Client: The target is a gamma-class carbonic anhydrase, with this sequence: MIRKNPSGDLPVIAESAYVDKTAIICGKVIIGENVFVGPYAVIRADEVNASGAMDPITIGANSNSQDGVVIHSKSGAAVTIGEFTSIAHRSIVHGPCTVGDRVFIGFNSVLFNCVVGDGSVVRHNSVVDGRDLPAAFYVPSTTRIGPNTDLSQFVPVSVSASEFSEDVARTNVDLVRGYKALQNEF

The starting minibinder is: RRLRLMDSLKPKQRKVLESLMKSARGAKSDKAVEDAVADIQDQMNFDGVPASAFSPEDLEFLRRFIRSQ

This is the structural model for those sequences.
């Protein structure tokens, strides 16, 4: 379902993107080329401030928002997701949030009030809240990163973790082609 | 003296583990050392090396290596 928010903003979705029929895309949302939006995803940009201002959700080319992902923005709290970035199953991205290029956000993870630098990998069931992560940063599974977390003790992303992230992004671009081909069978 | 696990690893697995070990060196506290060991074990899953592949002797070697400068 693709719909306006109360302010009248309608999502702008690249023709080459695939949005599952069960996904909800609402309001000031910009979806780039070859993006995969999976079943039951909710991408909603609809909370204005007192002056009527609203900040968008932007998803860059070749990225994906998998099953049951929730992405929300409001005034003063934009969400920007780069290119070749994967937001995996059941994760939450709440603005203000900037997720760079070639990032992997693992299952059931939460991002809020943060920057996740390019090439980072956030493993499953993790929380990044109120802290900016540099490029190529690795967050192990079941980890909480908050405003006072000492980042110097973390081991950087391995080549294998980076290759996994690239493989996920590529696989989801291939899924876009597959699902769009099925649509053309009728 | 060396990490015995290295002898059973494939070349790519060995290179990744060596890189992670070098990146983790210089931890200043017992907590930092244990966190780094856990981080290394977590990342090695991408290479098909489960945490159970690290013997108690391997873990002790890792702790000492990570603590060193």
């Amino acid at each position: 379902m693709i719909r306006k928010n109360p302010s009248g903003d309608l999502p702008v979705i690249a023709e080459s993107a695939y949005v599952d029929k069960t996904a909800i895309i609402c309001g000031k949302v910009i979806i780039g080329e070859n993006v995969f939006v999976g079943p039951y995803a909710v991408i909603r940009a609809d909370e204005v401030n007192a002056s009527g201002a609203m900040d968008p959700i932007t998803i860059g080319a070749n990225s994906n928002s998998q099953d049951g992902v929730v992405i929300h923005s409001k005034s003063g709290a934009a969400v920007t997701i780069g290119e070749f970035t994967s937001i995996a199953h059941r994760s939450i991205v709440h603005g203000p949030c900037t997720v760079g290029d070639r990032v992997f956000i693992g299952f059931n993870s939460v991002l809020f009030n943060c920057v996740v630098g390019d090439g980072s990998v956030v493993r499953h069931n993790s929380v990044v809240d109120g802290r900016d992560l540099p490029a190529a940063f690795y967050v192990p599974s079941t980890t909480r990163i908050g405003p006072n977390t000492d980042l110097s003790q973390f081991v950087p992303v391995s080549v294998s973790a980076s290759e996994f992230s690239e493989d996920v992004a590529r696989t989801n671009v291939d899924l876009v082609r597959g699902y769009k081909a099925l649509q053309n069978e009728f | 003296r060396r990490l015995r696990l290295m002898d059973s690893l494939k070349p790519k697995q060995r290179k990744v583990l060596e890189s992670l070990m070098k990146s983790a060196r210089g931890a200043k506290s017992d907590k930092a050392v244990e966190d780094a060991v856990a981080d290394i074990q977590d990342q090695m899953n991408f290479d098909g090396v489960p945490a159970s592949a690290f013997s108690p002797e391997d873990l002790e070697f890792l702790r000492r290596f990570i603590r060193s400068q």

Consultant: All structures and binding effects discussed here are computed, not measured.

Client: What does V16E+D42E+Q43F do?

Consultant: It is predicted to destabilize the complex. In the starting binder, Val16 only grazes the target, but Asp42 forms a salt bridge with the target's Arg123 and hydrogen bonds to Tyr138 and Ser141. The binder's Gln43 hydrogen bonds to the target's Ser158 and the backbone of Pro156. The variant has no reliable placement, so its contacts are unknown. A phenylalanine side chain cannot make those bonds, which may contribute.

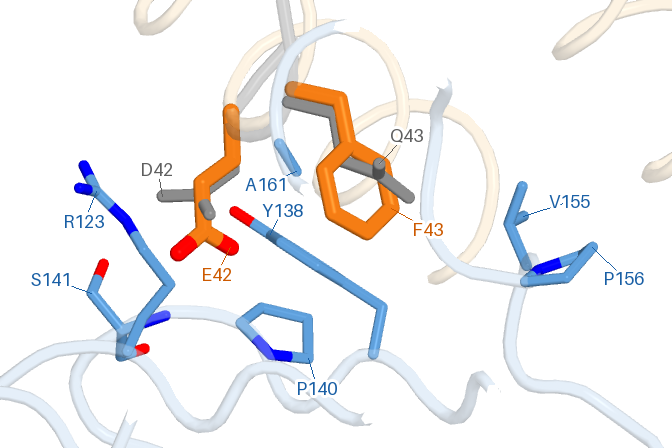
Q43F and D42E laid onto the earlier pose near the target's Arg123, Tyr138 and Pro156, with old side chains gray, new ones orange and target residues blue. Only one of the repeated predictions is pictured each time, with dashes for its possible hydrogen bonds; the text counts only contacts that most of the models share.

Client: How about D35P+F46Y+D47T?

Consultant: The modelled interaction gets weaker, and the binding mode becomes uncertain. The binder's Phe46 normally nestles among the target's Arg123, Tyr138, Ser160, Ala161 and Phe164, while Asp47 hydrogen bonds to Ser160. Changing them could disturb that patch. Asp35 has little contact, but proline there could also distort the binder's third helix.

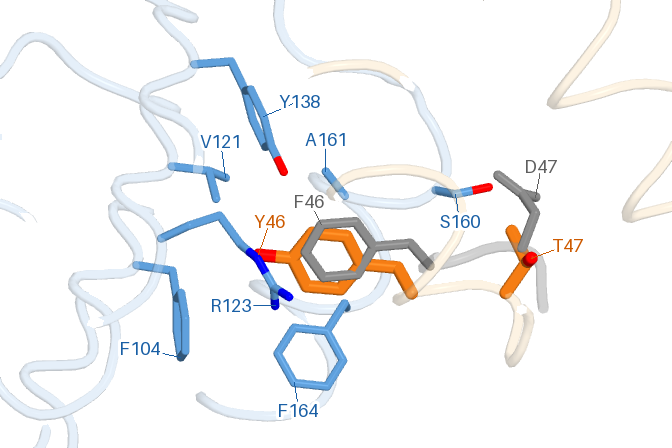
F46Y and D47T near the target's Tyr138, Ser160 and Phe164.

Client: And D42E+Q43H+F46D?

Consultant: This is expected to reduce affinity, and no dependable pose emerges. All three positions face the target from the third helix. Histidine may not reproduce the hydrogen bonds of Gln43, and Asp46 puts a charge where a nonpolar ring fits. Their separate effects are unknown.

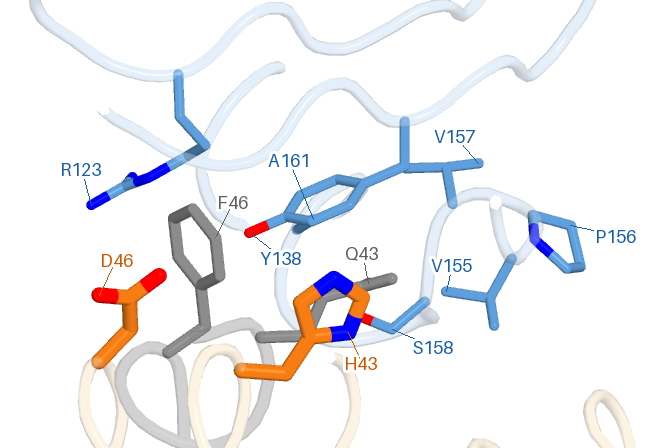
F46D and Q43H beside the target's Arg123, Tyr138 and Ser158.

Client: What happens with D39N?

Consultant: It is predicted to stabilize the complex greatly, and becomes the reference. The contacts alone don't explain why: like Asp39, Asn39 lies against the target's Pro140 and Val155 and hydrogen bonds to the Val155 backbone. My inference is that a neutral amide is easier to bury beside these nonpolar residues than a carboxylate. It can also donate a hydrogen bond, which charged aspartate's side chain cannot.

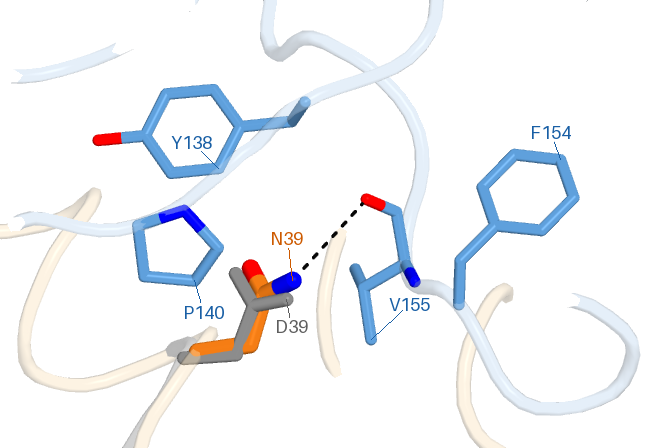
D39N beside the target's Pro140 and Val155.

Client: What about A36Y+N39L+Q43F on that reference?

Consultant: The variant is far less likely to bind, by the model, which cannot place it with confidence. Leucine and phenylalanine remove the amides at binder positions 39 and 43, both of which hydrogen bond to the target's backbone. Tyrosine adds bulk where Ala36 just brushes the target's Val155. Lost bonds and crowding are both plausible causes.

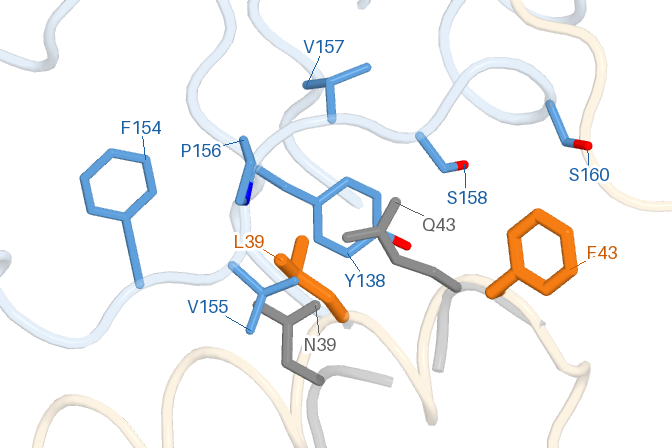
Q43F and N39L laid onto the earlier pose near the target's Val155, Pro156 and Ser158.

Client: How does K12E+S23M+A24Y fare?

Consultant: Expected affinity drops sharply, with no clear pose. In the binder's second helix, Lys12 forms a salt bridge with the target's Glu163, so glutamate could turn attraction into repulsion. Ser23 rests against the target's Pro156 and Ala24 skims Val155, where larger side chains may not fit.

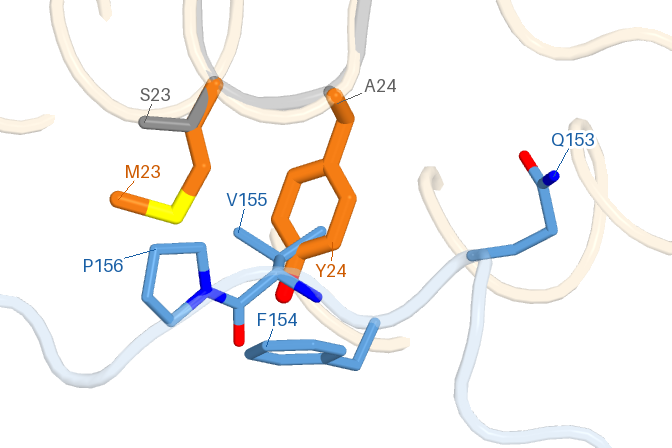
S23M and A24Y laid onto the earlier pose by the target's Val155 and Pro156.

Client: What is the result of D42E+N45T+Q69N?

Consultant: The modelled interaction gets stronger, and all three carry forward. Glu42 keeps the salt bridge to the target's Arg123 and the hydrogen bonds to Tyr138 and Ser141, adding one to the Ser141 backbone. Thr45 lightly touches Arg123, whereas Asn45 had no lasting contact, and position 69 has none before or after. The binder's Asn39 also comes against Tyr138. A better fit around this polar cluster is plausible, but no single substitution can be credited.

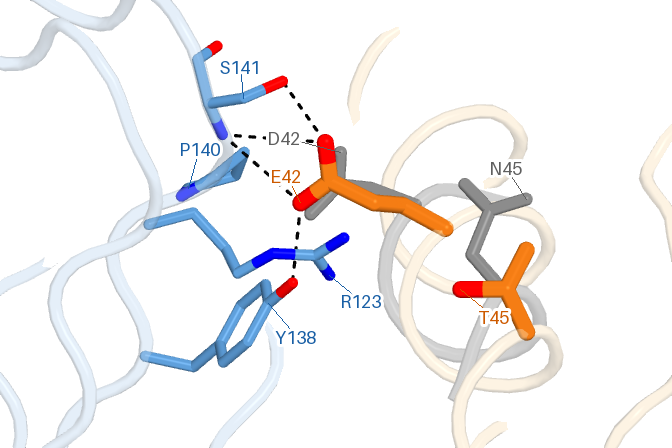
D42E and N45T near the target's Arg123, Tyr138 and Ser141.

Client: And K12A+N39D+F46D?

Consultant: It is predicted to destabilize the complex severely, leaving the pose unresolved. The binder gives up the lysine that pairs with the target's Glu163 and the ring that meets Tyr138 and Phe164. It also regains Asp39, which the earlier single substitution shows to be less favorable in the model than asparagine.

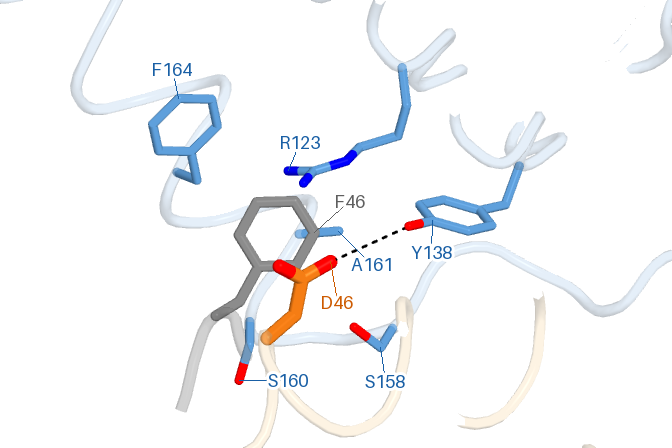
F46D among the target's Tyr138, Ala161 and Phe164.

Client: What does K12I+A24E+F46L give?

Consultant: The modelled interaction gets much weaker, without a trustworthy pose. Isoleucine cannot keep the salt bridge to the target's Glu163, and Glu24 introduces bulk and charge near Val155. Leu46 stays nonpolar but may fill the Phe46 site less well. This combination cannot tell us whether leucine alone would be tolerated.

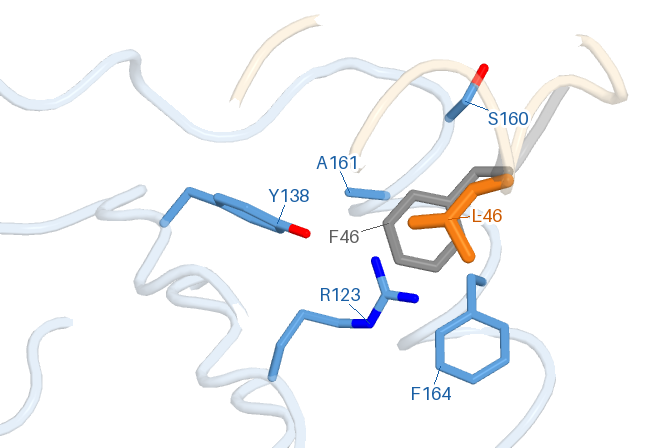
F46L laid onto the earlier pose near the target's Tyr138 and Phe164.

Client: What about A24W by itself?

Consultant: That is expected to reduce affinity greatly. The binder's Ala24 makes only glancing contact with the target's Val155, yet with tryptophan the model finds no convincing arrangement. The ring probably crowds the target or the binder's own helices. Light contact need not mean spare room.

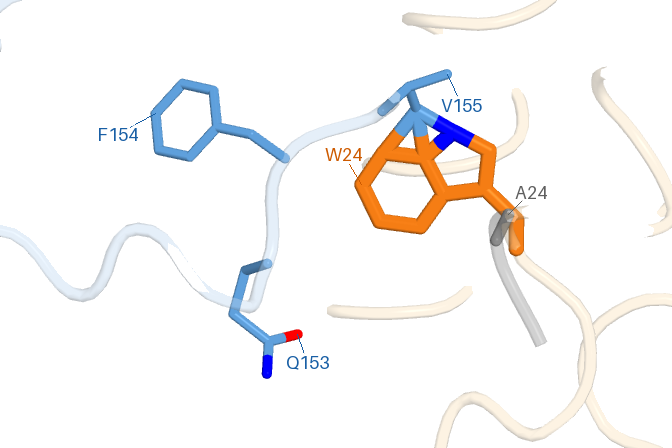
A24W near the target's Gln153, Phe154 and Val155.

Client: How does S23A+A27R+E42D compare?

Consultant: It is more likely to bind, by the model, and takes over as the reference. Ala27, in a binder loop, scarcely reaches the target's Gln153, whereas Arg27 lies along it and hydrogen bonds to the backbones of Gln153 and Phe154. Arginine's long, donor-rich side chain suits exposed backbone carbonyls. Ala23 keeps the contact with the target's Pro156. Asp42 retains the salt bridge and hydrogen bonds of Glu42, and the residue's backbone now bonds to Arg123 too. Arg27 is an appealing explanation, though its effect is not isolated.

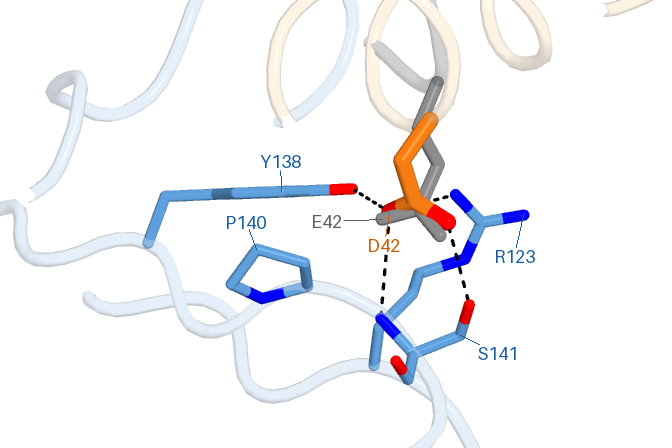
E42D beside the target's Arg123, Tyr138 and Ser141.

Client: What follows from A36F?

Consultant: It is predicted to destabilize the complex substantially. Phe36 does contact the target's Gln153, Phe154 and Val155, where alanine only brushed Val155. However, the binder's Arg27 loses its packing and backbone hydrogen bond with Gln153, and Asn39 loses its bond to the Val155 backbone. The ring appears to displace neighboring interactions worth more than its own.

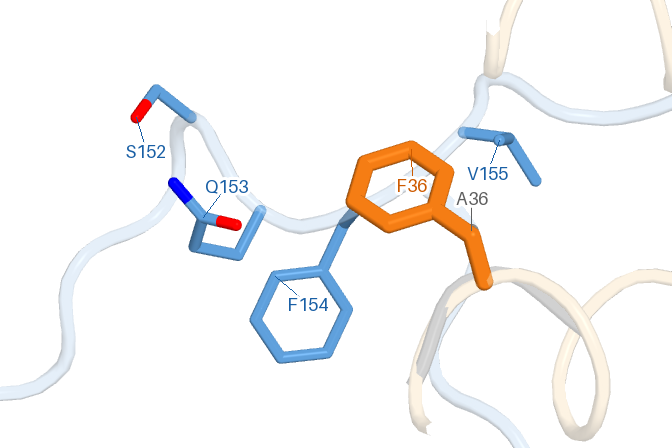
A36F beside the target's Gln153, Phe154 and Val155.

Client: And K12G+L20F+A23W?

Consultant: Binding becomes far less likely, by the model, and the placement is uncertain. Glycine removes the salt bridge to the target's Glu163 and may loosen the second helix. The binder's Leu20 and Ala23 sit against the target's Ser158 and Pro156 respectively, and aromatic rings there could push the helix away.

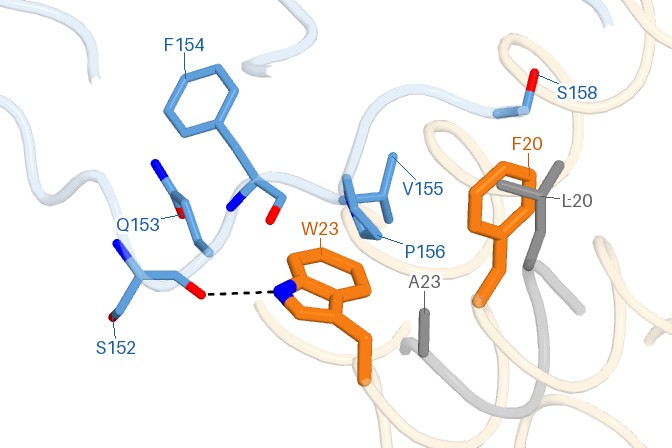
A23W and L20F near the target's Pro156 and Ser158.

Client: What about L20F+A24S+A36Y?

Consultant: The modelled interaction weakens greatly, and no pose is well supported. Tyr36 may crowd the region around the target's Val155, as Phe36 appears to. Phe20 changes the shape presented to Ser158, and Ser24, though small, adds polarity near Val155. Any of them could contribute.

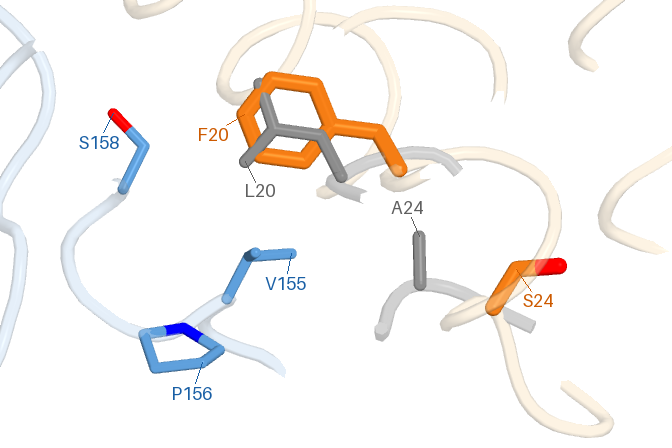
L20F and A24S near the target's Val155, Pro156 and Ser158.

Client: What does L20I+R27P+D42A do?

Consultant: A large loss of affinity is expected, with no reliable geometry. Alanine lacks the carboxylate that engages the target's Arg123, Tyr138 and Ser141, and proline cannot replace the bonds from Arg27 to the target's backbone. Losing those polar anchors is a likely explanation, while the effect of Ile20 near Ser158 remains unknown.

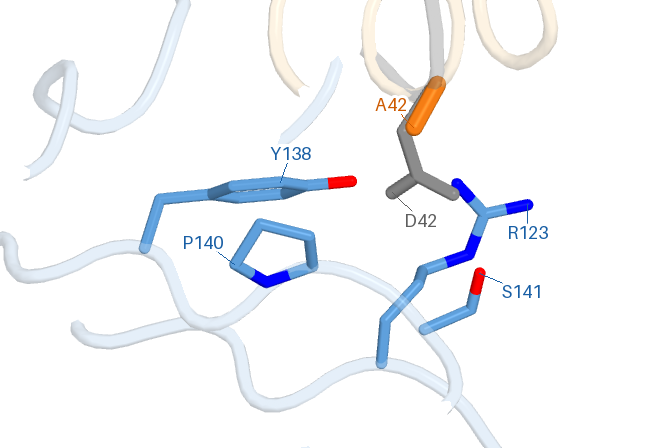
D42A laid onto the earlier pose by the target's Arg123, Tyr138 and Ser141.

Client: Which design is best overall?

Consultant: The reference carrying S23A+A27R+D39N+N45T+Q69N, with position 42 back at aspartate. It is expected to bind far more strongly than the start, and its interface is confidently predicted. Its sequence is: RRLRLMDSLKPKQRKVLESLMKAARGRKSDKAVEDAVANIQDQMTFDGVPASAFSPEDLEFLRRFIRSN

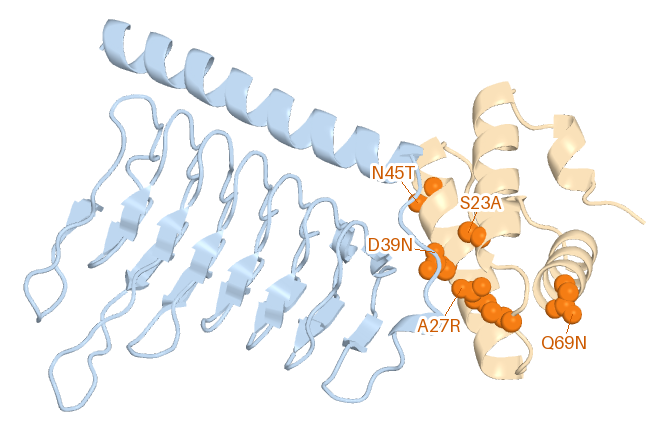
The whole final complex, with the target pale blue, the binder pale orange and side chains that differ from the start as orange spheres.

Client: What does this target want from a binder?

Consultant: The predictions favor a binder that hydrogen bonds to the target's exposed backbone from Gln153 to Ser158, using Arg27, Asn39 and Gln43. The clearest preference is for a neutral amide over an acid at 39. Position 42 suits a carboxylate facing the target's Arg123, Tyr138 and Ser141, with both aspartate and glutamate appearing in improved designs. In the final model, Thr45 also hydrogen bonds to Arg123.

The favored designs keep Phe46 against the target's Tyr138 and Phe164, Lys12 paired with Glu163, Asp47 bonded to Ser160, Leu20 against Ser158 and a small residue at 23 against Pro156. These positions change only in combinations, so their individual requirements are less certain.

The predictions argue against large aromatic side chains at binder positions 24 and 36 and, more tentatively, against trading polar anchors for nonpolar residues. Extra contact seems to help only when the surrounding hydrogen bonds survive.